# Designing a minibinder against bacterial translation initiation factor IF-3

The target is bacterial translation initiation factor IF-3: MTKGKEKSVRVNEEIRVPLVRVITDEGDQLGVLKIEEALDKATEMGRDLVEVSPTADPPVCRIMDYGKFKYQQAKKRQEAKKRQTVILIKEVKLRPKTEAHDVETKLKHVMRFLDEGNKVKISVVFRGREITHPELGLSVLRDIVVRIGDTAIIEVEPRLEGRAMTMMVAPKAEKSA

The starting binder is: QSIEERRDNVPEILLDRMRDKGLSKEDRRLYSEYMVKAFVAYLDGDEEEMEEIREEVEEEVGR

All structures and binding outcomes here come from computed predictions, not measurements.

1. Predicted affinity for I to L at position 3, L to W at 15 and V to L at 36: improved. The starting binder has no reliable placement on the target. Now W15 lies against target R21, V22, Q29 and G31, with a backbone hydrogen bond to Q29, and L36 meets target R62 and M64. L3 makes no consistent contact, so the other two are likelier contributors, though neither is tested alone. This mutant becomes the current lead.

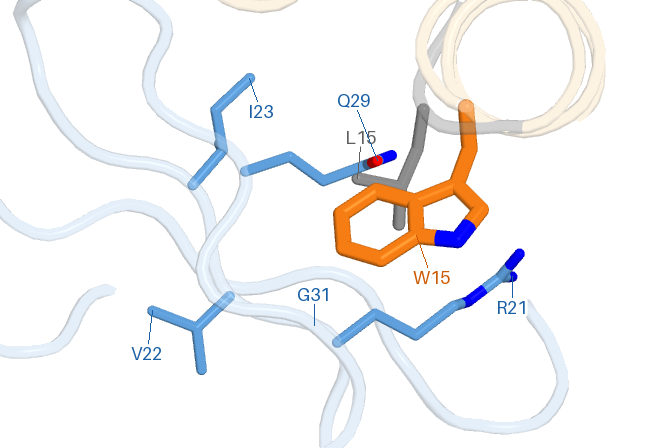
L to W at 15 near target R21, V22, Q29 and G31, with the old side chain gray, the new one orange and target residues blue. In every panel, a dashed line is a polar contact in that particular model; the discussion ignores those that don't recur across predictions.

2. If the binder acquires W to F at 15, R to V at 28, R to D at 29 and Y to L at 42, the complex is expected to be far less stable. The original residues touch the target's R21 patch, G27, E26 and K7, respectively, and the mutant no longer docks convincingly. D29 might repel target E26, but the causes cannot be separated.

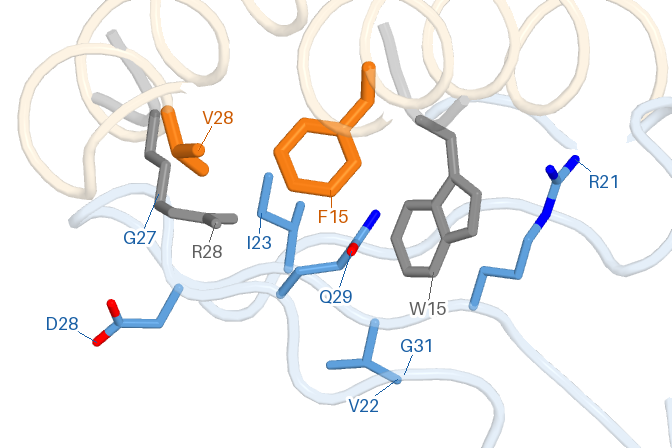
W to F at 15 and R to V at 28, overlaid near target R21, G27 and Q29.

3. Following P to I at position 11, the binder is predicted to bind much more tightly. Proline touches target S53 and V60; isoleucine keeps both and reaches V52. Binder R7 also gains a hydrogen bond to target T55, and binder R29 a salt bridge to target E26, though D8 and L43 of the binder lose some packing. Isoleucine probably fills the hydrophobic patch better while regularizing the first helix. This becomes the current lead.

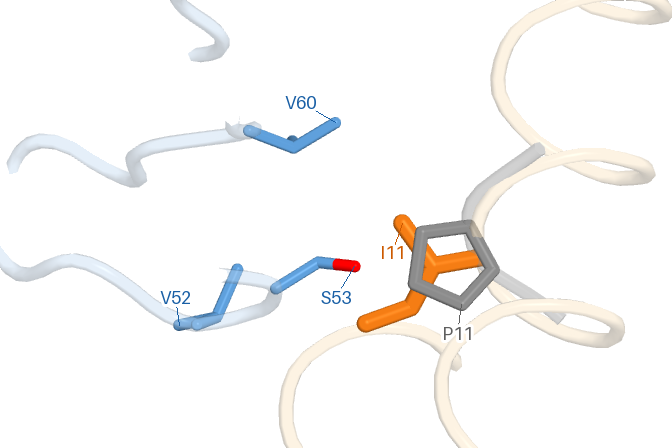
P to I at 11, beside target V52, S53 and V60.

4. Predicted affinity for R to K at position 29: essentially unaltered. Either side chain rests against target E26 and pairs with its charge, so the form of the cation seems unimportant. The current lead stays.

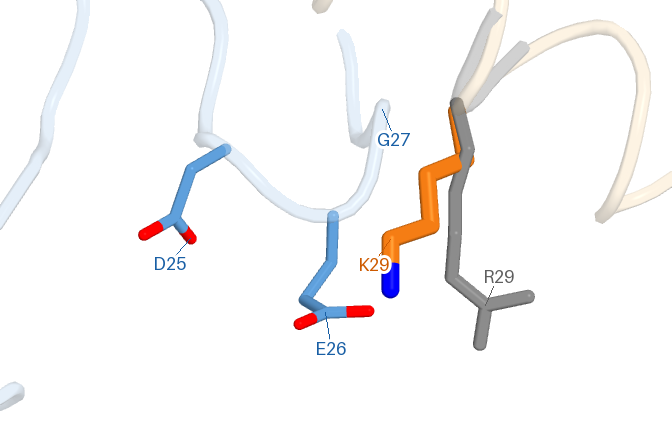
R to K at 29, beside target D25, E26 and G27.

5. With E to H at 4, M to L at 18, E to P at 33 and D to S at 44, the modelled complex is far less stable. In the current lead, E33 and D44 form salt bridges with target R62 and R77, M18 covers target I23 and G27, and E4 grazes target T55. The mutant finds no dependable binding mode. Losing those bridges and putting proline inside the second helix are both plausible causes.

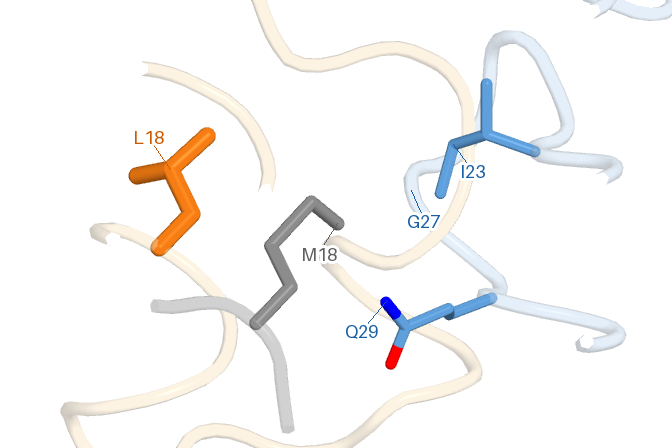
M to L at 18, overlaid near target I23, G27 and Q29.

6. Following M to G at 18, R to Q at 19, R to K at 29 and G to D at 45, predicted binding is tighter. Binder position 45, a loop residue with no lasting contact before, now forms a salt bridge to target K7. G18 gives up methionine's packing and, like Q19, only brushes target Q29, while K29 keeps target E26. The new bridge is an attractive but unisolated explanation. All four replacements enter the current lead.

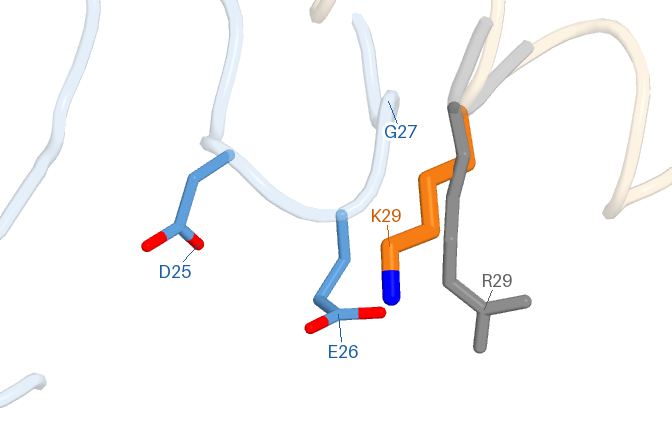
R to K at 29, with target D25, E26 and G27.

7. Computed affinity for W to N at position 15: compromised. Asparagine still touches target R21 but loses V22, Q29 and G31, and binder E12 loses its salt bridge to target R21. The broad indole apparently covers a surface that a small polar group cannot.

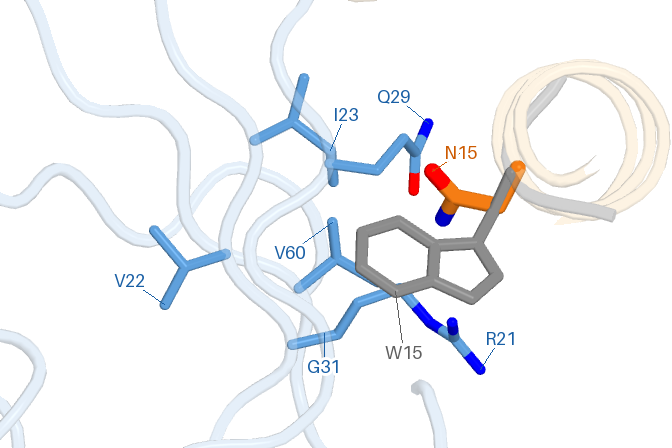
W to N at 15, beside target R21, V22, Q29 and G31.

8. Given S to D at 32, V to T at 40 and D to W at 45, the complex is expected to be much less stable. D32 forms a salt bridge with target R62 but forfeits serine's hydrogen bonding to that residue and the target's T24 backbone. T40 scarcely reaches target F69 and Q73, where valine packs, and W45 leans on target K7 without pairing charges. Any of these losses could contribute.

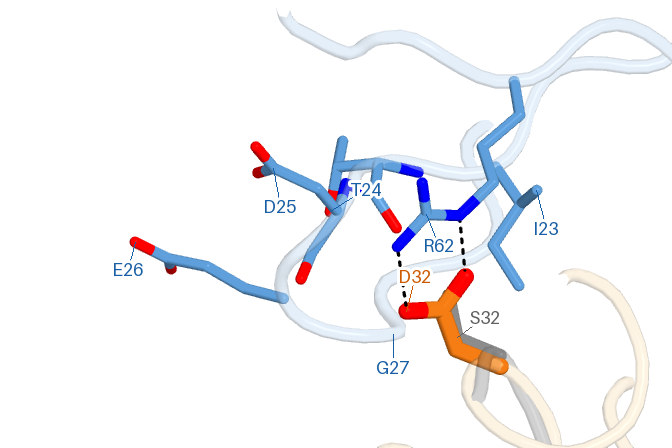
S to D at 32, beside target I23, T24, G27 and R62.

9. After R to Q at 7, Q to Y at 19, F to V at 39 and V to Q at 40, predicted binding is far weaker. No trustworthy placement remains. In the current lead, F39 sits among target V9, V50, V52 and F69, V40 meets target F69 and Q73, and R7 engages target P54 and T55. Stripping hydrophobic surface from the second helix is probably part of the problem.

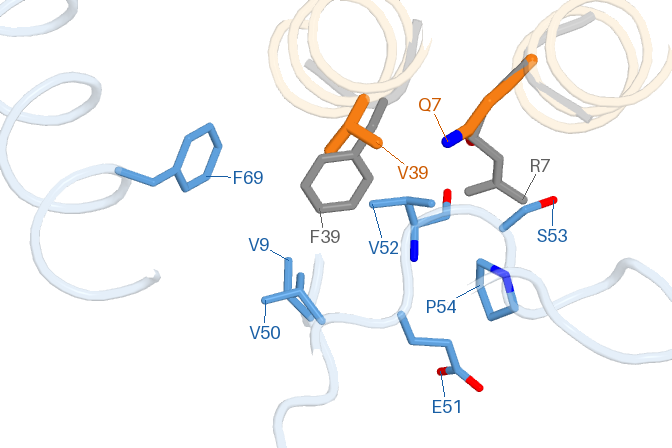
F to V at 39 and R to Q at 7, overlaid near target V9, V50, V52, P54 and F69.

10. Predicted affinity for G to L at 18, S to A at 32 and Y to I at 42: reduced. L18 gains packing against target Q29, but A32, lacking a hydroxyl, retains only the backbone hydrogen bond to target R62. I42 loses tyrosine's hold on target K7, and the bridge from binder D45 goes too. These losses seem to outweigh the gain.

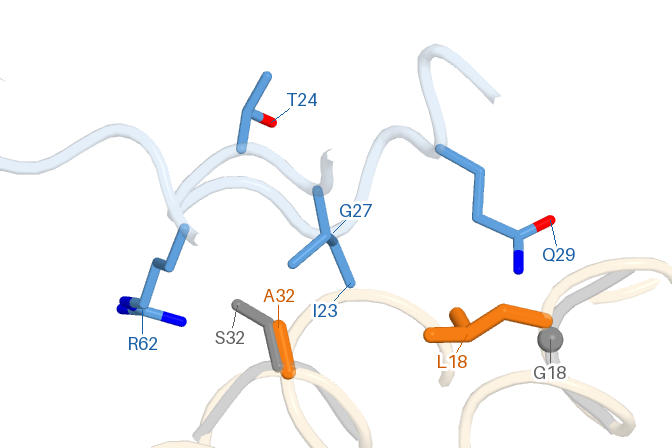
S to A at 32 and G to L at 18, near target T24, Q29 and R62.

11. If the binder takes Q to E at 19, E to D at 33 and F to M at 39, the modelled complex is about as stable as before. E19 stays peripheral, D33 preserves the bridge to target R62, and M39 keeps target V9, V52 and F69 while missing V50. Binder K29 loses its salt bridge. Methionine appears an adequate hydrophobic substitute here, but the current lead stays.

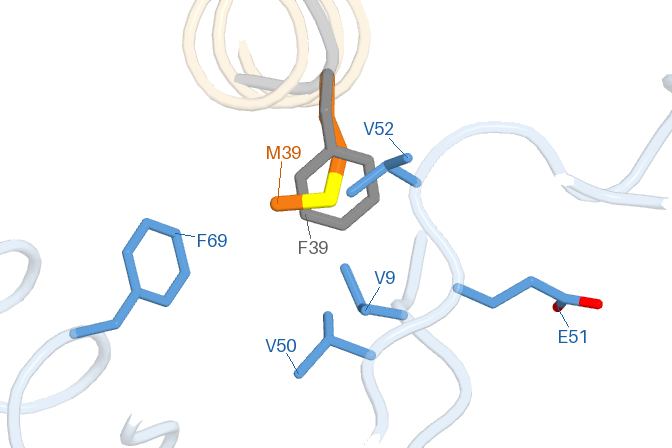
F to M at 39, among target V9, V50, V52 and F69.

12. Following R to K at 7, D to E at 8, E to V at 33 and L to P at 43, the binder is predicted to bind far less tightly. The mutant has no settled position on the target. Previously R7 and D8 hydrogen-bond to target T55, D8 also to target S53, E33 pairs with target R62, and L43 touches target V9. Even conservative replacements may upset hydrogen-bond geometry, although the lost charge or the helical proline could equally be responsible.

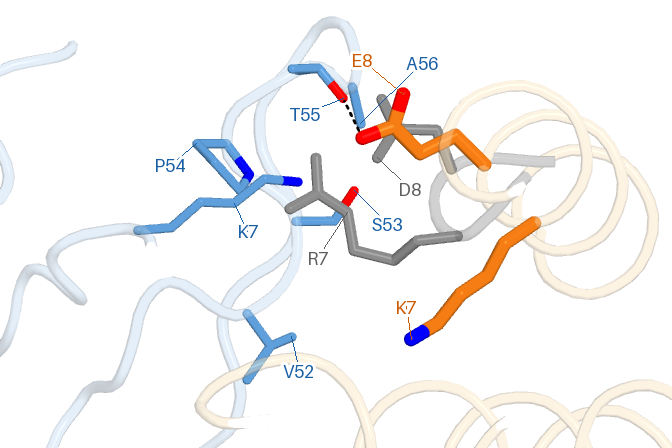
D to E at 8 and R to K at 7, near target S53, P54 and T55.

13. Computed affinity for S to T at position 32: about the same. Threonine preserves the hydrogen bonds to target T24 and R62 and adds packing against target D25 and G27. The hydroxyl seems to be what matters, and the current lead keeps serine.

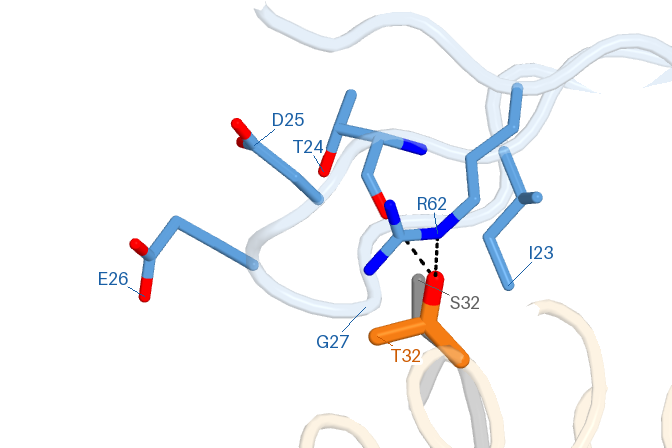
S to T at 32, beside target I23, T24, D25 and R62.

14. With R to L at position 28, the complex is expected to be less stable. Both residues touch target G27, so the direct contact does not explain this. Elsewhere, binder R7, K29 and L43 lose interactions with target T55, E26 and V9. A positive charge may suit the acidic target loop around G27.

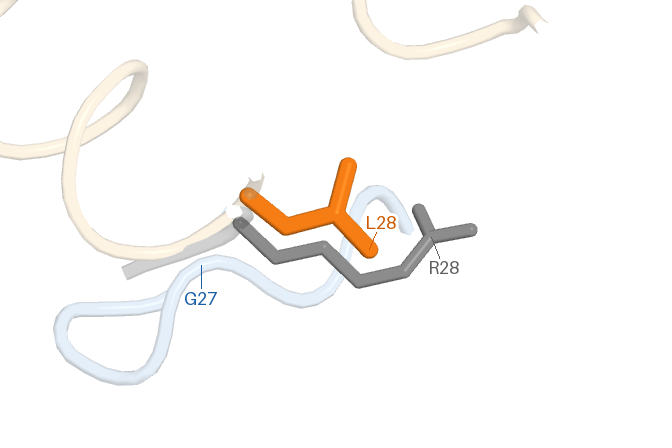
R to L at 28, beside target G27.

15. Following Q to E at position 19, predicted binding is about as tight as that of the current lead, which is retained. Either residue merely skims target Q29, presumably leaving the added charge little to do.

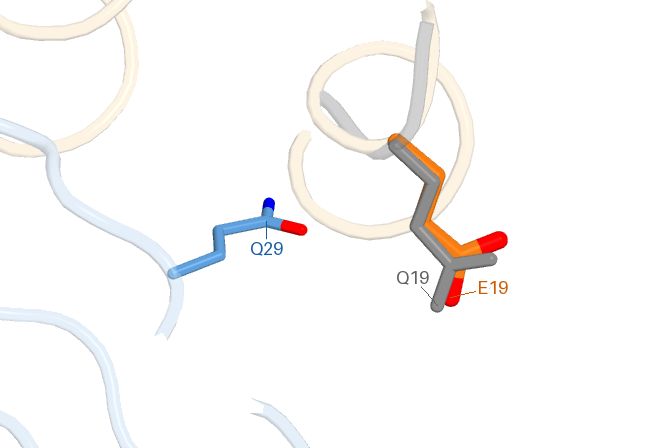
Q to E at 19, beside target Q29.

16. Predicted affinity for G to Y at 18, K to I at 29 and L to M at 36: severely compromised. Y18 gains contact with target I23 and Q29, and M36 keeps leucine's partners, target R62, M64 and F69. However, I29 cannot form a salt bridge with target E26, and binder R7 and W15 lose hydrogen bonds. Mutant 11 tolerates losing that bridge, so a wider disturbance, perhaps from the bulky tyrosine, may contribute.

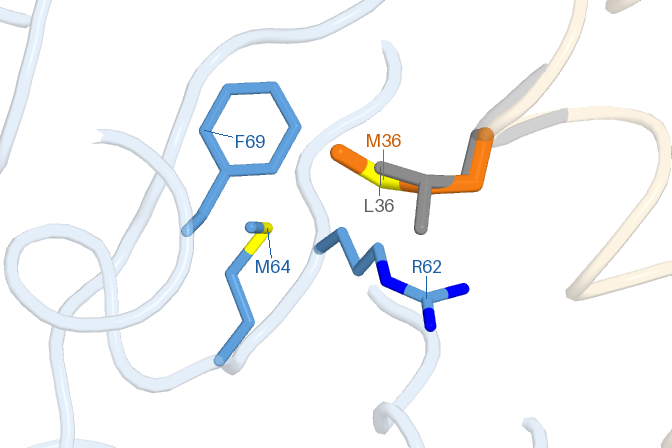
L to M at 36, beside target R62, M64 and F69.

17. Assuming E to M at 12, R to K at 28 and E to D at 33, the complex is predicted to be about as stable as before. M12 trades a salt bridge with target R21 for packing against R21 and A56. K28 stays on target G27 and D33 still pairs with target R62, though binder K29 loses its bridge. The result fits a preference for positive charge at 28. None of these replacements is kept.

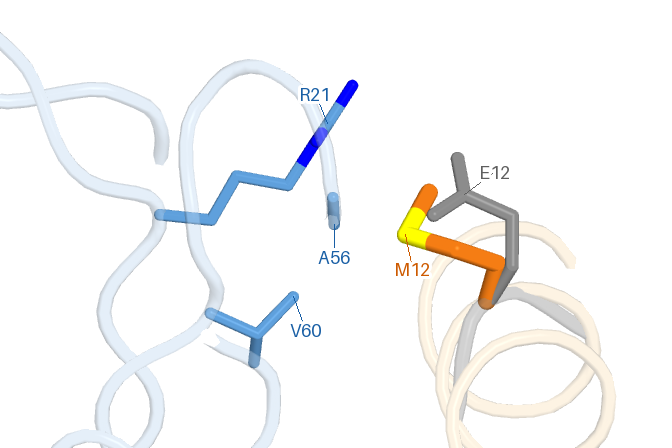
E to M at 12, beside target R21, A56 and V60.

The best design overall is mutant 6, which includes the replacements from mutants 1 and 3 and has a confidently modelled interface, with far better predicted binding than the start: QSLEERRDNVIEILWDRGQDKGLSKEDRKLYSEYMLKAFVAYLDDDEEEMEEIREEVEEEVGR

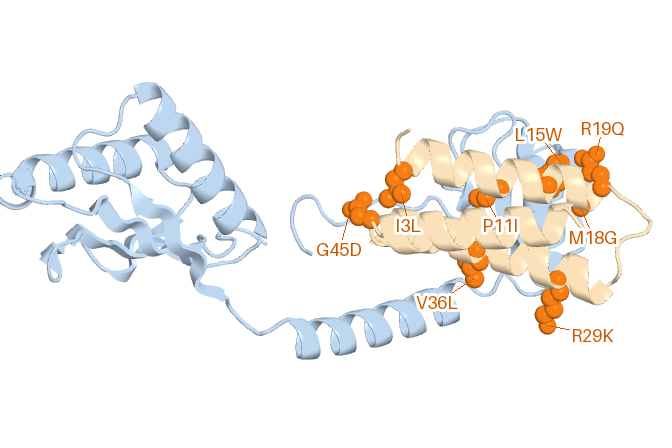
The final complex, with the target pale blue, the binder pale orange and side chains that differ from the start as orange spheres.

The predictions favor a binder with a hydrophobic face across both helices. The clearest evidence is for isoleucine at 11, against target V52 and V60, and tryptophan at 15, across target R21, V22, Q29 and G31. Binder L36, F39 and V40 extend this face around target F69, with methionine apparently tolerated at 39, though these positions change only in combination.

Around that face, the models favor a small hydroxyl side chain at 32 for target T24 and R62, and positive residues at 28 and 29 beside target E26 and G27. Less directly, they support acids at 33 and 45 for target R62 and K7, tyrosine at 42 for the same lysine, and R7 and D8 for target T55. Binder position 19 accepts glutamine or glutamate. They argue against a small polar residue at 15 or an aliphatic one at 28 and, from combined replacements, against losing the hydroxyl at 32 or putting proline in the second helix.